User: The target is a DUF2190 family protein from Kocuria rhizophila, and the binder is an antibody Fv, a heavy-chain and a light-chain variable domain. Residues are numbered sequentially along each chain.
Target sequence: MAYQSNPVFEYFNDSDRLTCLAGEDLVGKTFVKLAPSTNPQVPAVVPCAAGDRPFGVAQCDKKKGEKVTVYRRGVVSVTASAALTAGKIATAGANGKAAASTDNTGYGFVLADTANGDDAAVALAL
Starting design: VH: EVQLQESGPSLVKPSQTLSLTCSVTGDLVDSKRSSWIRKFPGNKLEYMGYISKSGNIFYHPSLKSRISITRDTSKNQYYLQLNSVTTEDTATYYCARDEGAYWGQGTSVTVSS VL: DIVLTQSPATLSVTPGDSVSLSCRASQSIAEALHWYQQKSHESPRLLIKYATRSLSGIPSRFSGSGSGTDFTLSINSVETEDFGMYFCQQSFNENETFGGGTKLEIK

Predicted complex (target, then binder):
Amino acid sequence: MAYQSNPVFEYFNDSDRLTCLAGEDLVGKTFVKLAPSTNPQVPAVVPCAAGDRPFGVAQCDKKKGEKVTVYRRGVVSVTASAALTAGKIATAGANGKAAASTDNTGYGFVLADTANGDDAAVALAL
Amino acid sequence: EVQLQESGPSLVKPSQTLSLTCSVTGDLVDSKRSSWIRKFPGNKLEYMGYISKSGNIFYHPSLKSRISITRDTSKNQYYLQLNSVTTEDTATYYCARDEGAYWGQGTSVTVSS
Amino acid sequence: DIVLTQSPATLSVTPGDSVSLSCRASQSIAEALHWYQQKSHESPRLLIKYATRSLSGIPSRFSGSGSGTDFTLSINSVETEDFGMYFCQQSFNENETFGGGTKLEIK
Repeated sequence: MAYQSNPVFEYFNDSDRLTCLAGEDLVGKTFVKLAPSTNPQVPAVVPCAAGDRPFGVAQCDKKKGEKVTVYRRGVVSVTASAALTAGKIATAGANGKAAASTDNTGYGFVLADTANGDDAAVALAL
Repeated sequence: EVQLQESGPSLVKPSQTLSLTCSVTGDLVDSKRSSWIRKFPGNKLEYMGYISKSGNIFYHPSLKSRISITRDTSKNQYYLQLNSVTTEDTATYYCARDEGAYWGQGTSVTVSS
Repeated sequence: DIVLTQSPATLSVTPGDSVSLSCRASQSIAEALHWYQQKSHESPRLLIKYATRSLSGIPSRFSGSGSGTDFTLSINSVETEDFGMYFCQQSFNENETFGGGTKLEIK
């Protein structure tokens, strides 16, 4: 409990995940991107900035240097940085939050209407 | 029926902290995103910030150094604190929830010596 | 900041007229644009969300259109109860900004 802050909710039993190394402090339920690593068995990830191409979603809050579960597939919760409607495509926004796509490109479908700052159900398509 | 009611002082001196409470009835305070919005003289609205259902917080960039939004689920209330007020903070303050579906009646706050 | 510019600032009409109120965004906000009415001494009332979706209980004479940067609130056959301020608001990012408002007043 005390060591799993801001955890992802899995909406279905169809998610895939990897164990990665946190290259910086990570916030759970946000998009992360690959960082340099010499060990393909333990990829490194850092927070996405707006417009970055994500590798996946961080499972919970982690400090730099800790191992982190990263979701690569499935329907998972991602914090919204836009008001999103069902059927919208999510992109990585500021601080790796889910933002609305304006050009139908992105990294997963939003399954239900979501207020800005709430958790969106994102069907990942990375 | 969901109702929101602002409470707090109507007069605050410059450099003091403005503290407002939004009391929520008919709904749980953490079941919806909860916001503070203010209306300045001259009909200008400013979205001050929110606390989301899961506790994520956003503050307007111009207020970020002075604002705090919190909630108390046992009292079913959420709060605004605005530090170091000036006369430019004179406004009507509203609590609002559910993406603007519910608003309090507003409370007028004057910042004056 | 995403700036919302509302025009005209004041619109004087006779009851029964049909009117259109404009809101323009400084960048694309897709459909994340919402319309509020605020009458004197009242709290804002949400009329339209996501550019076109009317809330339950809103008279059918109110409708919204637009996407991207240009948005319109239309009122068919204005009634005396409709006079007041109208604001647009965006939620395309966390810094949810308001327009400056349009005052709808009796001619």
How does this design sit on the target?

Advisor: Both chains take part. On the heavy-chain side, Arg33, Tyr50, Ser52, Lys53 and Asn56 follow the target stretch Asn116-Gly117-Asp118, largely through hydrogen bonds to its backbone, while Glu99 rests on target Ala115. On the light-chain side, Tyr50 and Phe92 cover small target residues (Ala83, Thr85, Ala100, Thr102). Three charged light-chain residues form salt bridges: Glu31 with target Lys88, Arg53 with Asp113 and Glu94 with Lys97. The structures and the binding effects are all computed; plausible as they may be, none has been measured.

User: Start with heavy-chain Lys53 in CDR-H2. What does K53S do?

Advisor: The variant ranks lower, so the working design stays as it is. Lys53 lies against target Asp118 and hydrogen-bonds to it through its own backbone. Ser53 has no steady contact, and the modelled pose shifts. Heavy-chain Arg33 gains a salt bridge with Asp118, but heavy-chain Ser52 loses its hold on Gly117. A likely reason is that short, neutral serine cannot replace a long, positive side chain beside an aspartate.

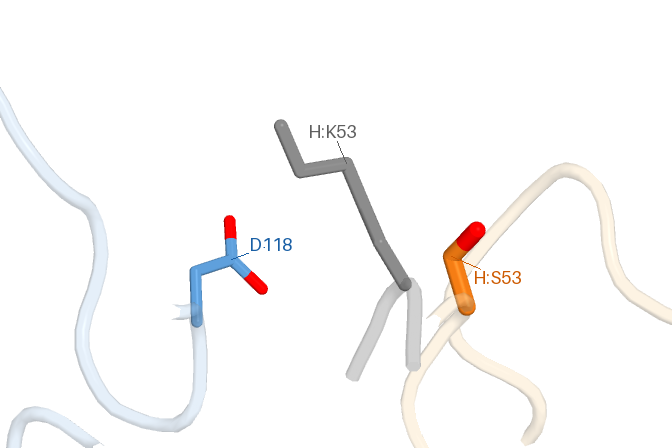
Heavy-chain K53S near target Asp118, with the old side chain in gray, the new one in orange and the target residue in blue. The close-ups each come from a single predicted structure, whose polar contacts are dashed; the description keeps to bonds found in a majority of the models.

User: Now a pair, one mutation per chain: heavy-chain Y50S in CDR-H2 and light-chain E94R in CDR-L3.

Advisor: Together they rank far lower and are not kept. Tyr50 covers target Asn116 and Gly117; Glu94 touches Ser81 and Asn116 and pairs with Lys97. The variant has no reliable modelled pose, so its new contacts can't be read. Arginine would put positive charge where Glu94 met a lysine, and serine is much smaller than tyrosine. Either could hurt, and the pair cannot say which matters more.

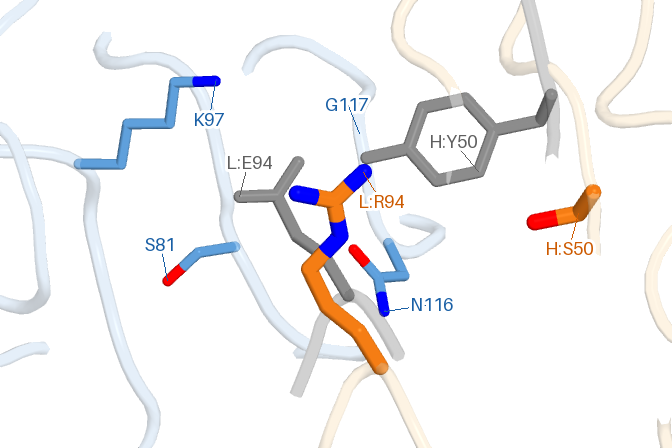
Heavy-chain Y50S and light-chain E94R, with target Ser81, Lys97, Asn116 and Gly117.

User: What about heavy-chain R33L in CDR-H1 combined with E99Y in CDR-H3?

Advisor: This pair is predicted to be severely damaging, and the working design is unchanged. Arg33 hydrogen-bonds to the backbone of target Asn116 and lies against that residue; Glu99 touches Ala115. Again no dependable pose emerges. Leucine's side chain cannot form the hydrogen bond arginine made, which may contribute, but the share of each mutation stays unknown.

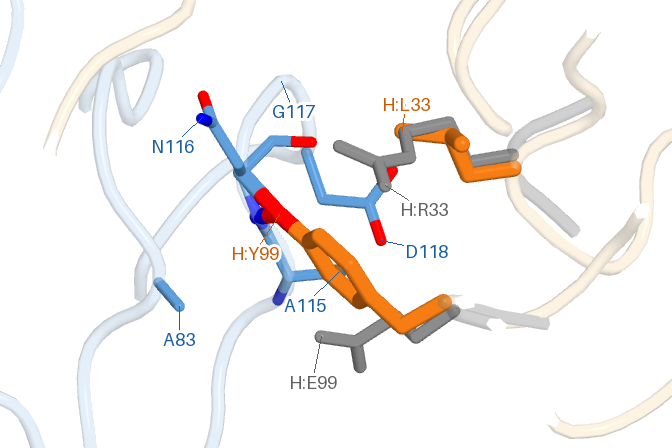
Heavy-chain R33L and E99Y, with target Ala83, Ala115, Asn116, Gly117 and Asp118.

User: Heavy-chain Ser52 sits beside Lys53 in CDR-H2. How does S52E fare?

Advisor: The predicted effect is strongly negative, and serine stays. Ser52 hydrogen-bonds to the backbone of target Gly117 and nestles against Gly117 and Asp118. The model cannot place the variant with confidence. Glutamate is larger than serine and negatively charged, so it probably suits a spot beside an aspartate poorly.

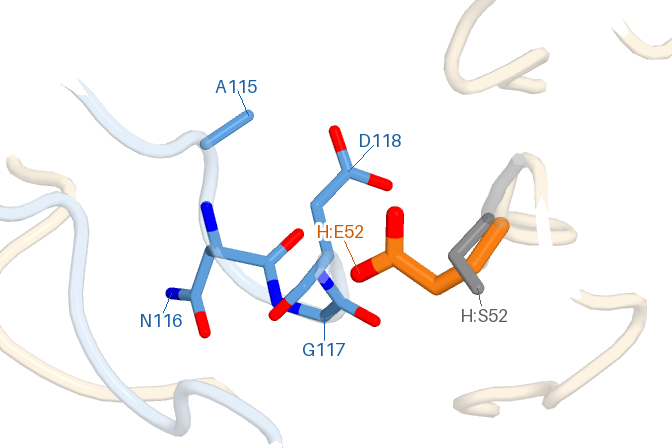
Heavy-chain S52E laid onto the working design's pose, with target Ala115, Asn116, Gly117 and Asp118.

User: Next, two light-chain mutations: E31G in CDR-L1 and R53I in CDR-L2.

Advisor: The double variant ranks far below the working design, which is retained. Glu31 pairs with target Lys88, while Arg53 pairs with Asp113 and touches Thr85. Neither glycine nor isoleucine can form a salt bridge, so lost charge pairing is the likely problem. The pose is unreliable, though, and the two effects cannot be separated.

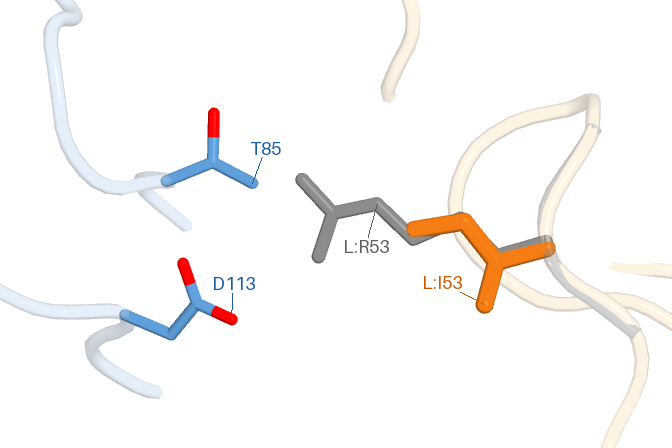
Light-chain R53I laid onto the working design's pose, with target Thr85 and Asp113.

User: Heavy-chain Ala101 is in CDR-H3. What happens with A101L?

Advisor: It ranks higher, so Leu101 joins the working design. The contacts don't explain why: neither alanine nor leucine touches the target steadily. Any benefit may be indirect, but the model doesn't show how.

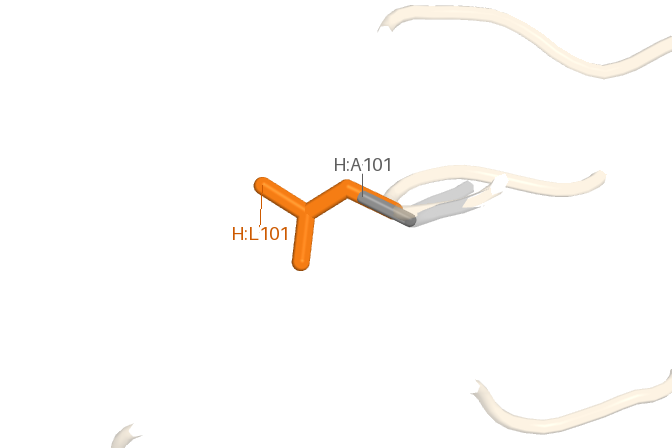
Heavy-chain A101L, with no target residue close enough to be drawn.

User: With Leu101 in place, take heavy-chain Glu99 alone: E99Q.

Advisor: That mutation is predicted to be highly damaging, and Glu99 remains. Glutamate rests on target Ala115; glutamine only grazes it. The pose also moves, costing heavy-chain Ser52 its contacts with Gly117 and Lys53 its backbone hydrogen bond to Asp118, despite new hydrogen bonds elsewhere. Since the two side chains are nearly the same size, the negative charge seems to matter, though no charged partner on the target appears in the contacts.

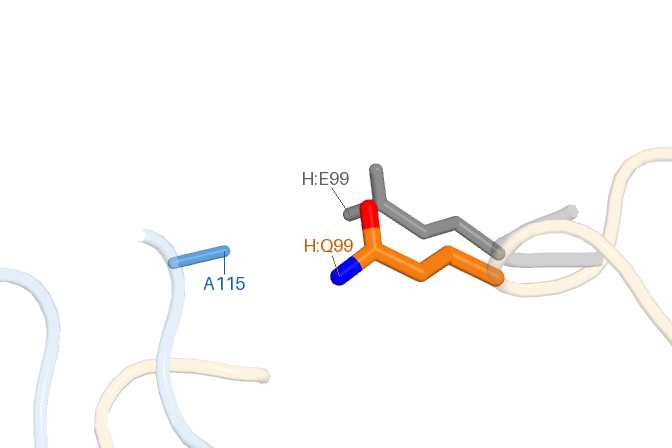
Heavy-chain E99Q near target Ala115, with the earlier binder laid onto the variant's pose.

User: Try heavy-chain S52G together with light-chain F92M, which is in CDR-L3.

Advisor: The pair ranks much lower, and neither mutation is adopted. Glycine has no side chain to make Ser52's hydrogen bond to Gly117. Methionine is greasy but lacks the aromatic ring that Phe92 lays on target Ala100 and Thr102. Either change might be to blame, and the pose is too uncertain to tell.

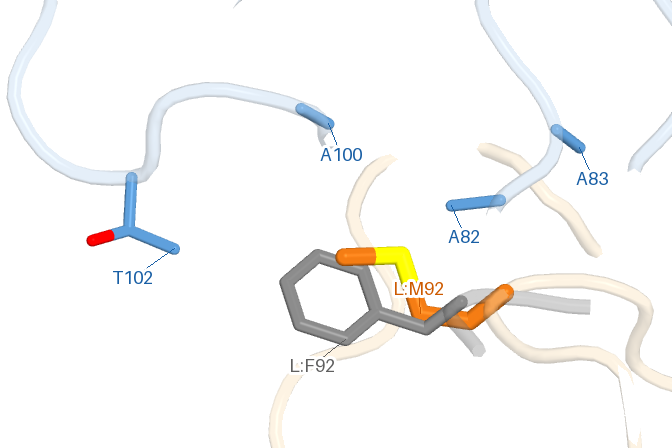
Light-chain F92M, with target Ala82, Ala83, Ala100 and Thr102.

User: And light-chain F92L with E94W, both in CDR-L3?

Advisor: Here too the predicted effect is heavily negative, so Phe92 and Glu94 both stay. Leucine is hydrophobic but not aromatic, and tryptophan cannot keep Glu94's salt bridge with target Lys97. Without a trustworthy pose, the loss can't be divided between them.

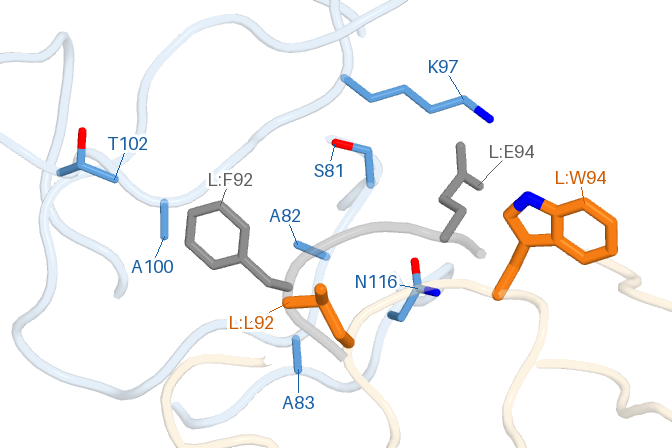
Light-chain F92L and E94W, with target Ser81, Ala82, Ala83, Lys97, Ala100, Thr102 and Asn116.

User: Then light-chain Phe92 by itself, as F92R.

Advisor: On its own, this mutation is predicted to be very damaging, and it is dropped. Phe92 sits firmly on target Ala100 and Thr102. Arg92 makes only glancing contact with them and with Ser81 and Ala82, and an added backbone hydrogen bond from light-chain Ser91 to Asn116 doesn't compensate. A charged side chain is probably a poor match for a patch of such small residues.

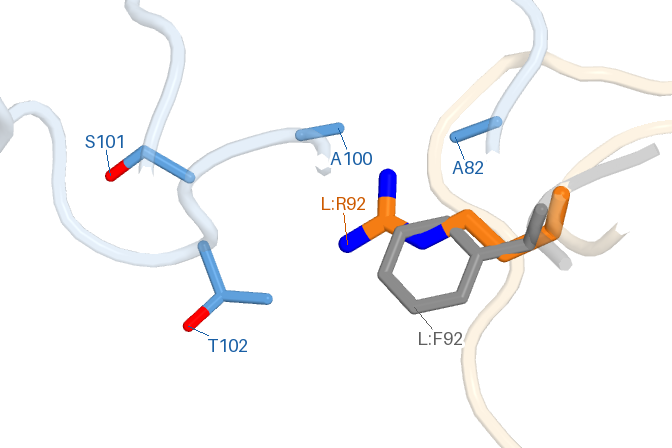
Light-chain F92R, with target Ala82, Ala100, Ser101 and Thr102.

User: Light-chain Ser91 is next door. What does S91T do?

Advisor: It is predicted to be tolerated, ranking about level with the working design, which keeps Ser91. Both residues share a backbone-to-backbone hydrogen bond with target Ala83, and Thr91 adds a backbone one to Asn116. The substitution is mild, and serine and threonine are chemically alike, which fits the near-neutral result.

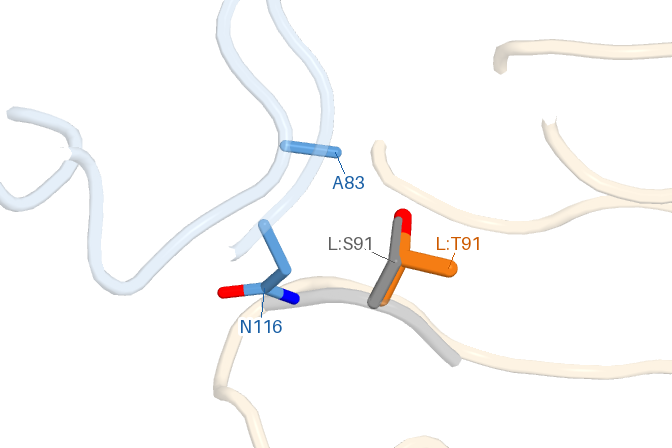
Light-chain S91T, with target Ala83 and Asn116.

User: Now two heavy-chain mutations at once: R33H in CDR-H1 and S54K in CDR-H2.

Advisor: The predicted effect is positive, and both are carried forward. His33 keeps the hydrogen bond to the backbone of target Asn116 and touches Ala115 as well as Asn116. Ser54 only skimmed Lys29 and Asp119; Lys54 forms a salt bridge with Asp119, though it also sits near the like-charged Lys29. The new charge pair is a plausible source of the gain, but the mutations were not tested apart.

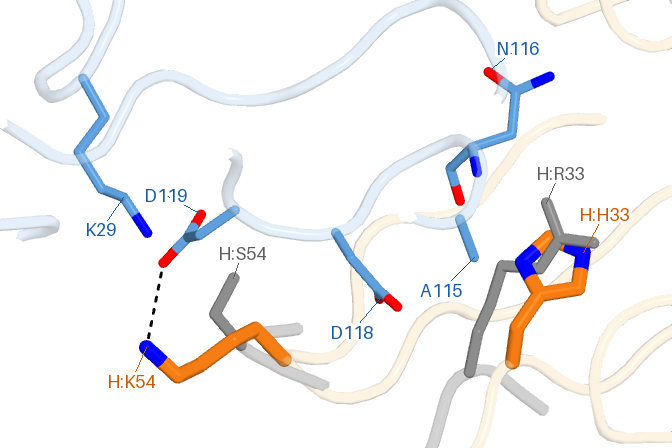
Heavy-chain R33H and S54K, with target Lys29, Ala115, Asn116, Asp118 and Asp119.

User: Light-chain Ala32, in CDR-L1, touches nothing steadily. How does A32L do?

Advisor: It is predicted to be advantageous, and Leu32 enters the working design. Leucine reaches target Ala83, where alanine made no steady contact. A backbone hydrogen bond between light-chain Glu94 and target Ser81 disappears, yet the variant still ranks higher. The added hydrophobic contact probably outweighs that loss.

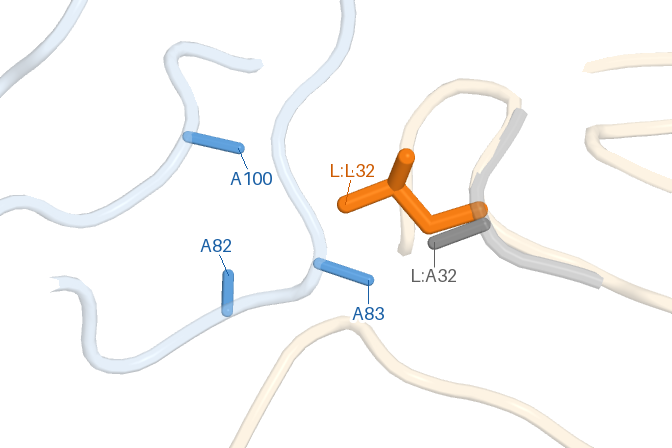
Light-chain A32L, with target Ala82, Ala83 and Ala100.

User: Does a larger side chain work there? Take L32Y.

Advisor: It ranks far lower, so Leu32 stays. The contacts alone would suggest otherwise: Tyr32 keeps Ala83, adds target Leu84, Thr85 and Ala100, and light-chain Tyr50 gains a hydrogen bond to Ala83's backbone. Tyrosine's extra bulk or its polar hydroxyl may carry a cost, but the contacts don't reveal one.

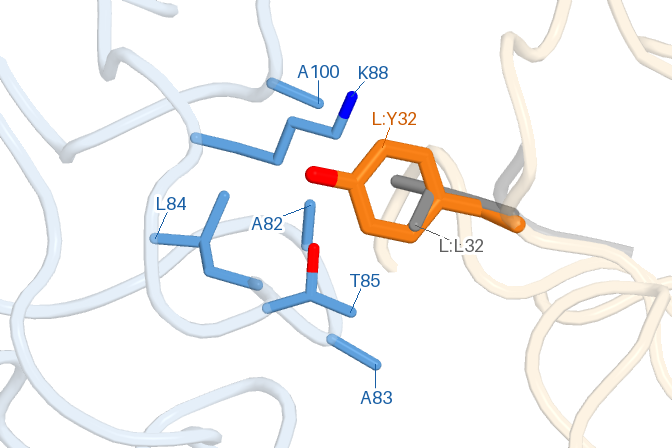
Light-chain L32Y, with target Ala82, Ala83, Leu84, Thr85, Lys88 and Ala100.

User: And light-chain Glu96, at the end of CDR-L3, changed by E96S?

Advisor: The variant ranks lower, and Glu96 is kept. In the working design Glu96 hydrogen-bonds to target Asn116. Ser96 has no steady contact, and neighbouring light-chain Glu94 stops touching Asn116 as well. Serine is probably too short to replace glutamate here.

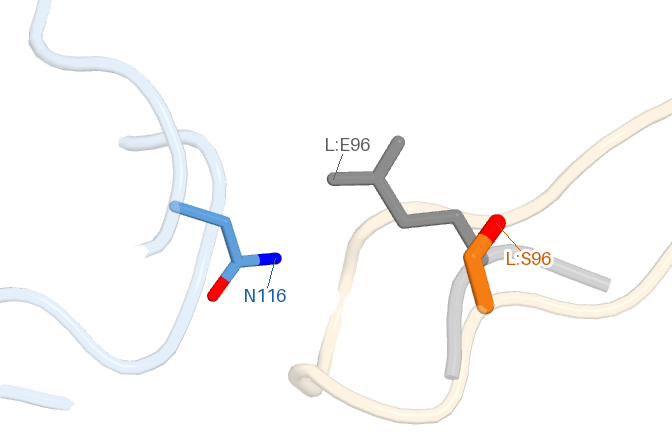
Light-chain E96S near target Asn116.

User: Which design stands at the end?

Advisor: The best-ranked design carries heavy-chain R33H, S54K and A101L plus light-chain A32L. It is predicted to rank far above the starting design, with a confidently modelled interface.
Final design: VH: EVQLQESGPSLVKPSQTLSLTCSVTGDLVDSKHSSWIRKFPGNKLEYMGYISKKGNIFYHPSLKSRISITRDTSKNQYYLQLNSVTTEDTATYYCARDEGLYWGQGTSVTVSS VL: DIVLTQSPATLSVTPGDSVSLSCRASQSIAELLHWYQQKSHESPRLLIKYATRSLSGIPSRFSGSGSGTDFTLSINSVETEDFGMYFCQQSFNENETFGGGTKLEIK

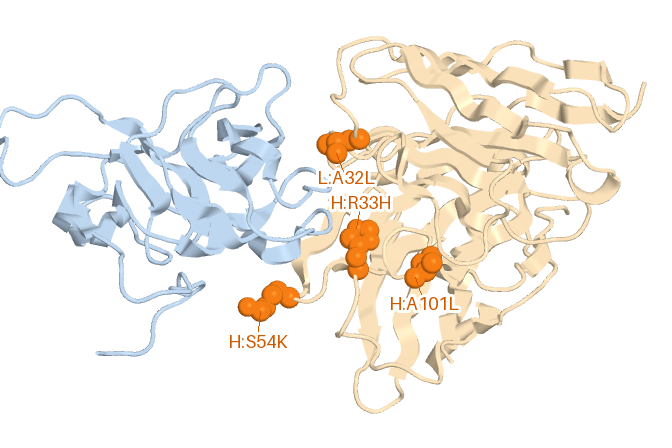
The whole final complex, with the target in pale blue, the binder in pale orange and the side chains that differ from the start as orange spheres.

User: So what does this target want from a binder?

Advisor: The predictions favor a heavy chain that follows target Asn116 to Asp119 closely. Position 52 wants a small side chain that can hydrogen-bond: glutamate fails there alone, and glycine fails as part of a pair. Lysine suits positions 53 and 54, near Asp118 and Asp119, though the gain at 54 came together with R33H. Position 33 appears to want a hydrogen-bonding side chain such as histidine or arginine, not leucine, though both changes there were tested in pairs. Glu99 should keep its charge. Tyr50 looks worth keeping, but its only test was also paired.

On the light chain, position 92 wants phenylalanine over the small residues Ala100 and Thr102. Arginine fails there alone; methionine and leucine fail only in company. Position 32 favors leucine over alanine or tyrosine, so more contact is not always better. Position 91 accepts serine or threonine. Glu96 helps hold Asn116, while Glu31, Arg53 and Glu94 are best left to pair with Lys88, Asp113 and Lys97, a lesson drawn only from combined mutations. Above all, the predictions advise against removing or reversing charges that already have a partner, and against putting charge on the small-residue patch under Phe92. Leu101 is worth keeping too, though its benefit remains unexplained.